Q: How does a binder cover a surface where greasy side chains lie among charged ones, without burying a charge unpaired? That is the problem at this site on a DUF2288 domain-containing protein.

The target sequence is: MTEQTSTLYAKLLGETAVISWAELQPFFARGALLQVDAALDLVEVAEALAGDDREKVAAWLSGGGLSKVGEDAAKDFLERDPTLWAVVVAPWVVIQERAEKATLH

The starting binder, a 63-residue miniprotein, is: SFSFEEVQKKIVEAGSLEGLSPEEWEILREFWRRRMEEAMKNGEATPLFQRLYEMFMEEEAAQ

In silico complex, binder last:
């Protein structure tokens, strides 16, 4: 395999899908939700978690690009019911709100 | 009677499932049962949804 990250990446990409807050809420309540900043690649973060890449994970946590979903975020998701993408990397459920295009010309 | 929206608010405010009554748990179970039935009917039971359903069932059993 000439690109090992592309194999795991492809698997996680295929397991990534849209899901509603209603379906994620029990996992918030268990403390299992991690959210990924809109500027990052959700699948890349999931790959790093699955591969135990502690340096990448620590950097994202320190920079705020990866964080545990807290009460403020959960309330916001409940109120807005935005489009959320998710992938499971047990014991975590890793989510990202999709950035919407600001305009169509 | 309870609504799903009221149970959702309670979960978010508490940050936990531990405070749910048996009736509130039934509302969650019915939500997931209905969602699974719909996914099977539409051929839309994605790997993500199946993993989440399994994890929810394990969490519910632990209560």
């Amino acid at each position: 395999m000439t690109e090992q990250t592309s194999t795991l990446y492809a698997k996680l990409l295929g397991e990534t899908a849209v899901i509603s807050w209603a379906e994620l809420q029990p996992f918030f309540a268990r403390g299992a939700l991690l959210q990924v900043d809109a500027a990052l690649d959700l699948v890349e973060v999931a790959e790093a978690l699955a591969g135990d890449d502690r340096e990448k994970v620590a950097a994202w946590l320190s920079g705020g690009g990866l964080s545990k979903v807290g009460e403020d975020a959960a309330k916001d998701f409940l109120e807005r019911d935005p489009t959320l993408w998710a992938v499971v990397v047990a014991p975590w459920v890793v989510i990202q709100e999709r950035a919407e295009k600001a305009t169509l010309h | 009677s309870f609504s799903f929206e009221e149970v959702q608010k309670k979960i978010v405010e508490a940050g936990s499932l531990e405070g749910l009554s048996p009736e509130e748990w039934e509302i969650l179970r019915e939500f997931w049962r209905r969602r699974m039935e719909e996914a099977m009917k539409n051929g839309e039971a994605t790997p993500l949804f199946q993993r989440l359903y399994e994890m929810f069932m394990e969490e519910e059993a632990a209560q």

A: It has to match both shape and polarity. The structures and binding effects discussed here are all predictions, with nothing measured. Each round mutates the template, meaning the best binder so far, and only an improvement replaces it.

Q: Do histidine in place of Phe4 and valine in place of Gln8 make the binder less effective?

A: Yes, it is predicted to be less effective. In the template's first helix, Phe4 rests on target Ala22, while Gln8 meets target Gln25 and Leu78, with a backbone hydrogen bond to the former. The variant cannot be placed reliably, so its contacts are unknown.

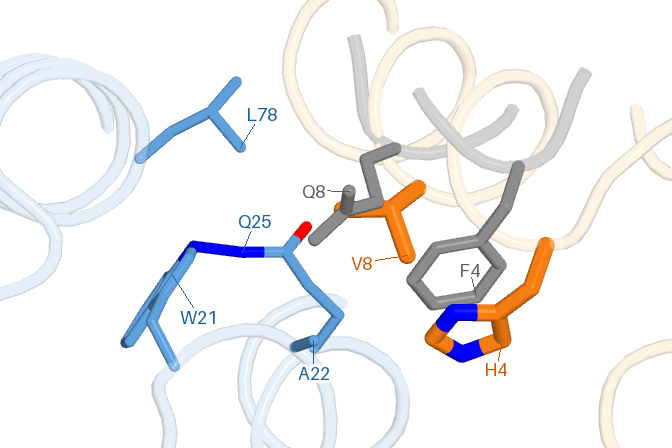
Histidine for Phe4 and valine for Gln8 near target Ala22, Gln25 and Leu78, with old side chains gray, new ones orange and target residues blue. Only one of the repeated predictions is pictured each time, with dashes for its possible hydrogen bonds; a bond that most other predictions lack is treated as absent in the text.

Q: What follows from tyrosine in place of Phe56 and glutamine in place of Glu59?

A: Predicted binding weakens. In the third helix, Phe56 lies against target Pro26, and Glu59 forms a salt bridge with target Arg30. Losing that charge pair or adding a hydroxyl could be costly, but the variant's position is too uncertain to tell.

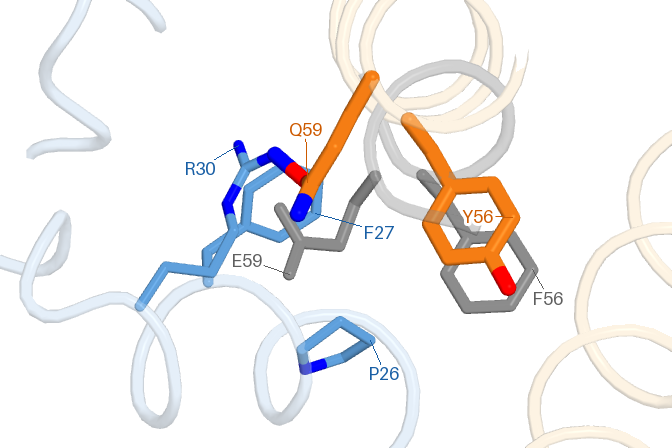
Tyrosine for Phe56 and glutamine for Glu59, near target Pro26, Phe27 and Arg30.

Q: Should alanine in place of Leu48 bind worse than the template?

A: No, it is expected to bind better, and it is kept. This third-helix leucine presses on target Ala17, Ile19, Ala86 and Val87, whereas alanine only grazes that patch. Binder Pro47 gains target Glu15, while binder Met55 loses target Val88. Less bulk may let the helix settle more comfortably.

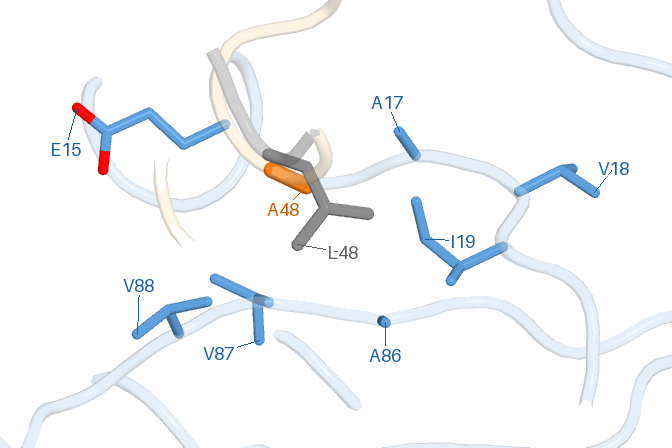
Alanine for Leu48, near target Ala17, Ile19 and Ala86.

Q: Would tyrosine in place of Trp32, with isoleucine in place of Pro47, help or hurt?

A: Help, by prediction, and both join the template. In the second helix, Trp32 contacts target Glu23 and Phe27; tyrosine contacts target Glu23 and Pro26 and hydrogen-bonds to the Glu23 backbone. Isoleucine, like proline, meets target Glu15. The new bond may contribute, though neither mutation is tested alone.

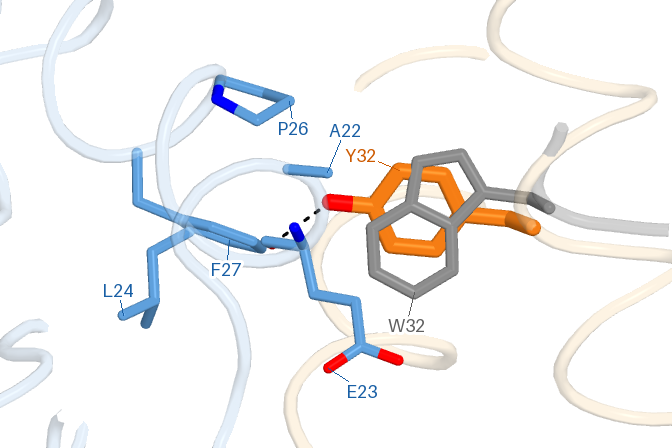
Tyrosine for Trp32, near target Glu23, Pro26 and Phe27.

Q: Is binding better or worse with arginine in place of Lys9 and valine in place of Ile47?

A: Neither; it is computed to be about the same, so the template stands. Binder position 9 still only brushes target Leu78, and valine keeps the contact with target Glu15. Added first-helix contacts with target Gln25 bring no evident net benefit.

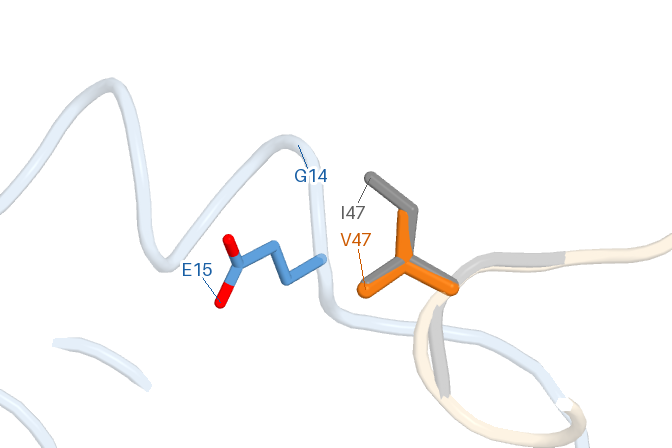
Valine for Ile47, near target Gly14 and Glu15.

Q: Where does tryptophan in place of Phe31 belong: stronger, weaker or unchanged?

A: Among the weaker predicted binders. Both rings reach from the second helix to target Ala22 and Glu23, so the contacts don't explain the loss. The larger ring may fit less well.

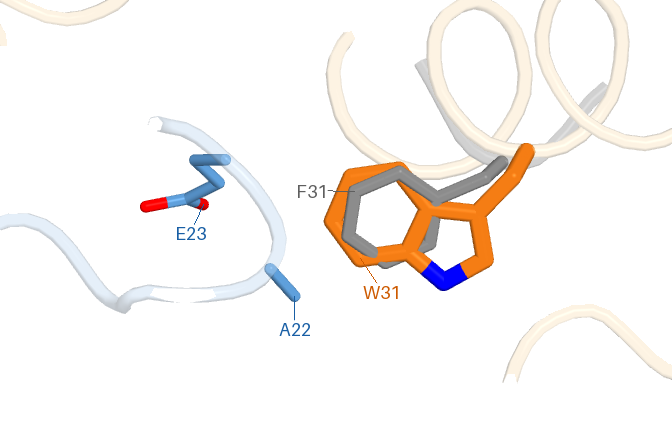
Tryptophan for Phe31, near target Ala22 and Glu23.

Q: Do aspartate in place of Phe31 and valine in place of Ala48 impair the binder?

A: Yes, modelled binding is far weaker. Aspartate gives up the ring's packing and may be repelled by target Glu23, which loses its salt bridge with binder Arg35. Valine meets target Ala17 and Ala86, whereas the template's alanine now sits on target Ile19. Either mutation could be responsible.

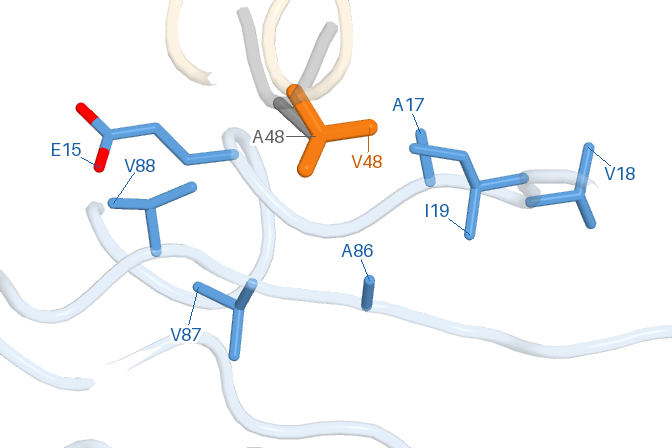
Valine for Ala48, near target Ala17, Ile19 and Ala86.

Q: What happens with alanine in place of Glu6, arginine in place of Lys41 and alanine in place of Glu60?

A: Predicted binding becomes far stronger, and all three carry forward. The contacts don't explain it: of the old residues, only Glu60 even skims the target, at Arg30, and none of the new ones touches it steadily. Reduced negative charge or alanine's preference for helices might contribute.

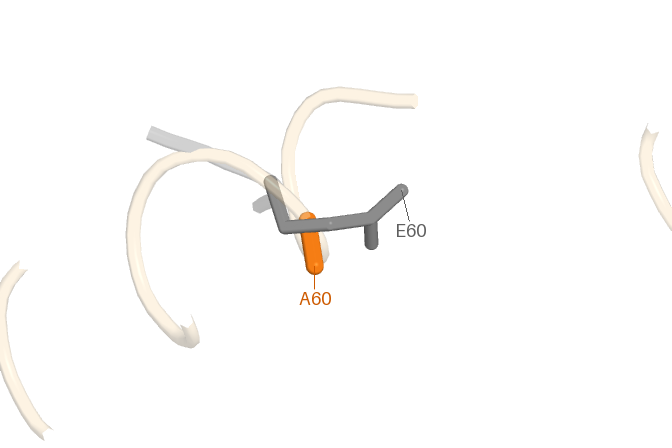
Alanine for Glu60, with no target residue close enough to draw.

Q: Should we expect poorer binding from glycine in place of Tyr32 and valine in place of Phe49?

A: Yes, far poorer in the predictions, with no dependable bound arrangement. Both template rings lie against target Glu23, and Tyr32 also bonds to its backbone and meets target Pro26. Removing them probably hollows the interface, and glycine may loosen the helix.

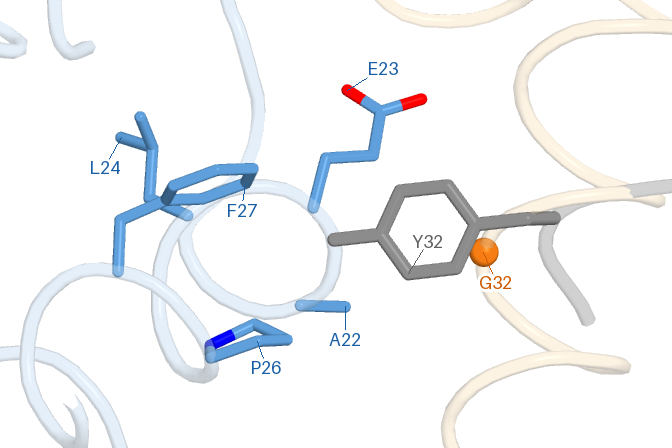
Glycine for Tyr32, overlaid on the template's pose near target Glu23, Pro26 and Phe27.

Q: Would serine in place of Gln8 and methionine in place of Val12 help or hurt?

A: They are predicted to hurt greatly. Serine makes a backbone hydrogen bond to target Gln25 but loses glutamine's packing there and on target Leu78. Methionine keeps valine's contacts with target Ala74, Lys75 and Leu78, adding Gln25 and Phe28. Touching more residues need not mean fitting better.

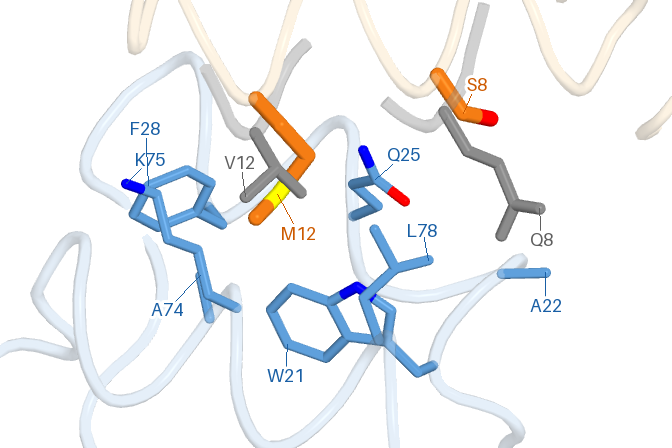
Serine for Gln8 and methionine for Val12, near target Gln25, Phe28 and Leu78.

Q: Before ordering tyrosine in place of Phe31, should I expect better or worse binding?

A: Worse; computed binding drops. Tyrosine covers the same target Ala22 and Glu23, so the contacts give no reason. Its hydroxyl may be awkward to accommodate, which, like the tryptophan result, suggests a close fit for phenylalanine.

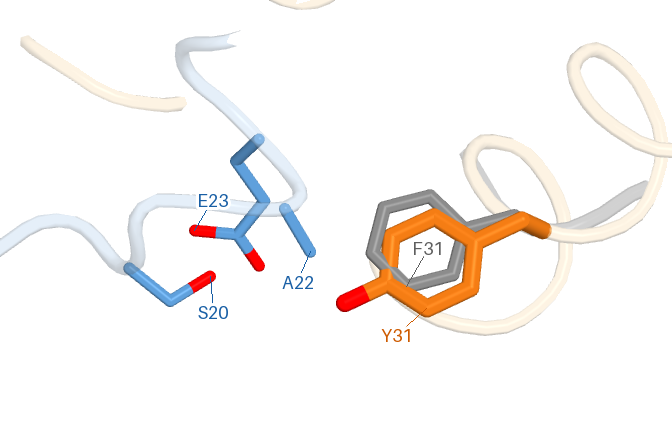
Tyrosine for Phe31, near target Ser20, Ala22 and Glu23.

Q: How would you class arginine in place of Tyr32, isoleucine in place of Arg51 and arginine in place of Glu59?

A: As a far weaker predicted binder, with no trustworthy placement. The mutations remove the tyrosine bonded to target Glu23 and the salt-bridge partners of target Glu15 and Arg30, the last replaced by a like charge. Any relief from taking binder Arg51 away from target Lys11 appears insufficient.

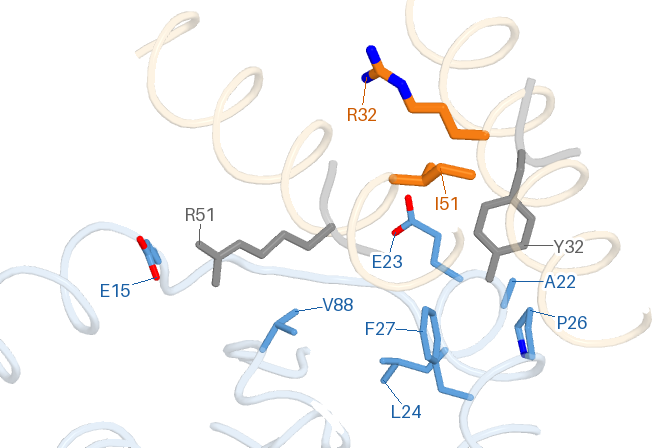
Arginine for Tyr32 and isoleucine for Arg51, near target Glu15, Glu23 and Val88.

Q: Do leucine in place of Ile11 and glutamine in place of Tyr32 make the binder less effective?

A: Yes, far less, as modelled. Leucine sits more firmly on target Gln25, but glutamine only skirts target Glu23 and Pro26, without tyrosine's hydrogen bond. Losing that anchor is a plausible cause, though it isn't isolated.

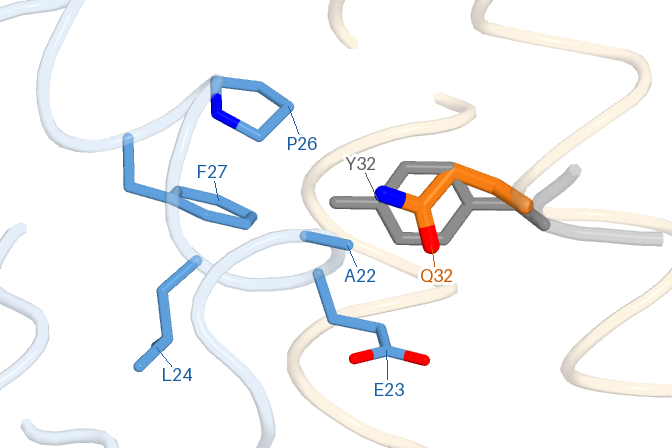
Glutamine for Tyr32, near target Ala22, Glu23 and Pro26.

Q: What effect does threonine in place of Ser3 have?

A: Essentially none on predicted binding, so serine stays. Neither residue at this loop position makes lasting contact with the target.

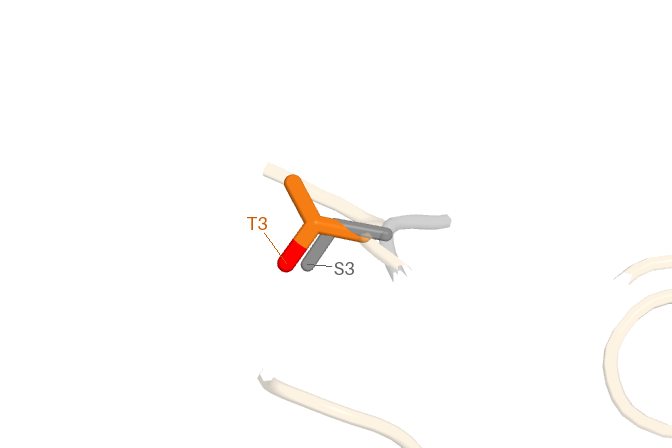
Threonine for Ser3, with no target residue close enough to draw.

Q: Should arginine in place of Ile47 and leucine in place of Ala48 bind worse than the template?

A: Yes, the prediction is far worse. Arginine hardly engages target Glu15, where isoleucine packs, despite the opposite charges. Leucine spreads beyond target Ile19 to Ala17, Ala86 and Val87 again. Crowding would fit the earlier results at binder position 48, though arginine may share the blame.

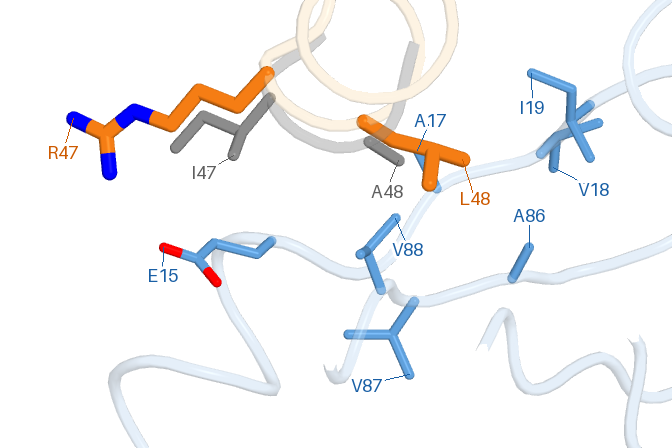
Arginine for Ile47 and leucine for Ala48, near target Glu15, Ala17 and Ile19.

Q: Would methionine in place of Ile11 and alanine in place of Ser16 help or hurt?

A: Hurt, by a large computed margin. Methionine lies against target Gln25, Pro26 and Ala29, a region isoleucine only brushes, while binder Val12 loses target Leu78. Binder loop position 16 grazes target Ala29 either way. The longer side chain may displace the first helix, or the loop may need serine.

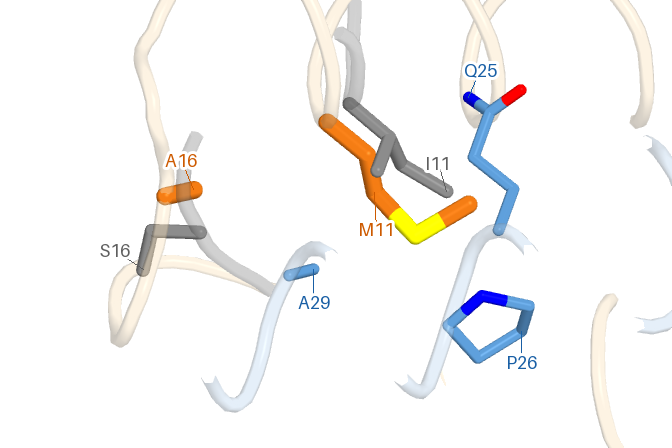
Methionine for Ile11 and alanine for Ser16, near target Gln25, Pro26 and Ala29.

Q: Is binding better or worse with arginine in place of Lys9 and leucine in place of Ala45?

A: Better; predicted binding improves, and both are kept. Arginine, like lysine, scarcely reaches target Leu78, and binder loop position 45 has no stable target contact before or after. The contacts leave this gain unexplained.

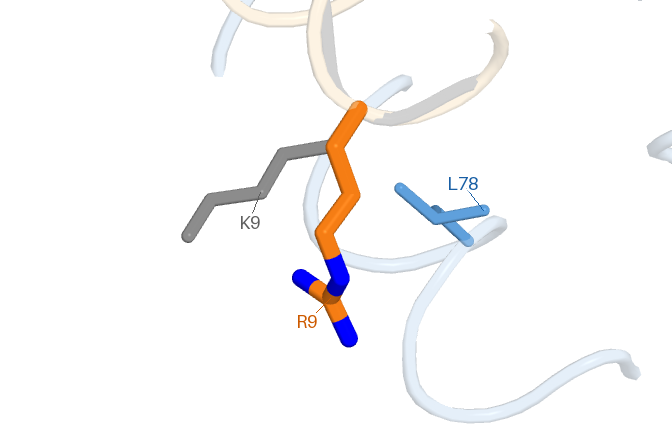
Arginine for Lys9, near target Leu78.

Q: Which design comes out best overall?

A: That latest template, predicted to bind far better than the start, with a confidently modelled interface. It carries Ala6, Arg9, Tyr32, Arg41, Leu45, Ile47, Ala48 and Ala60.

Its sequence is: SFSFEAVQRKIVEAGSLEGLSPEEWEILREFYRRRMEEAMRNGELTIAFQRLYEMFMEEAAAQ

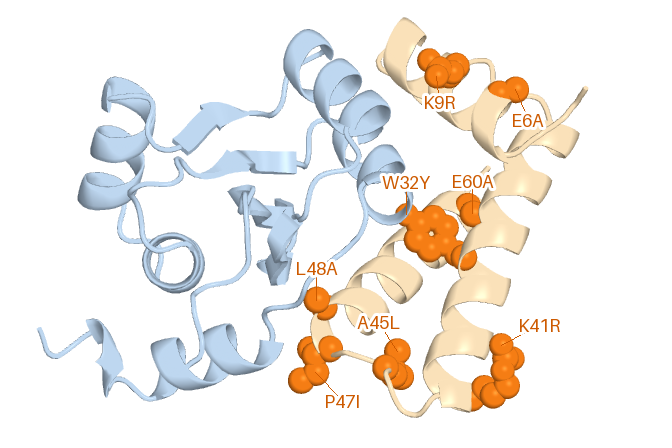
The final complex, with the target pale blue, the binder pale orange and side chains that differ from the start as orange spheres.

Q: So what does this target want from a binder?

A: The predictions favor a nonpolar core edged with matched polar groups. Binder Phe31 and Tyr32 cover target Ala22, Glu23 and Pro26, with tyrosine bonding to the backbone. A small Ala48 suits target Ile19, beside binder Leu52, never varied, on target Ile19, Phe27, Val88 and Val93. Binder Phe49 and Phe56 extend the packing, and binder Gln8 and Val12 hold the patch around target Gln25 and Leu78. Binder Arg35, Arg51 and Glu59 pair with target Glu23, Glu15 and Arg30, respectively.

The predictions disfavor bulk at binder position 48 and larger or more polar rings at 31. On evidence from combined mutations only, they also discourage replacing Tyr32, disrupting the salt bridges or putting methionine at 11 or 12. Positions off the interface deserve attention too, since a large predicted gain arises there.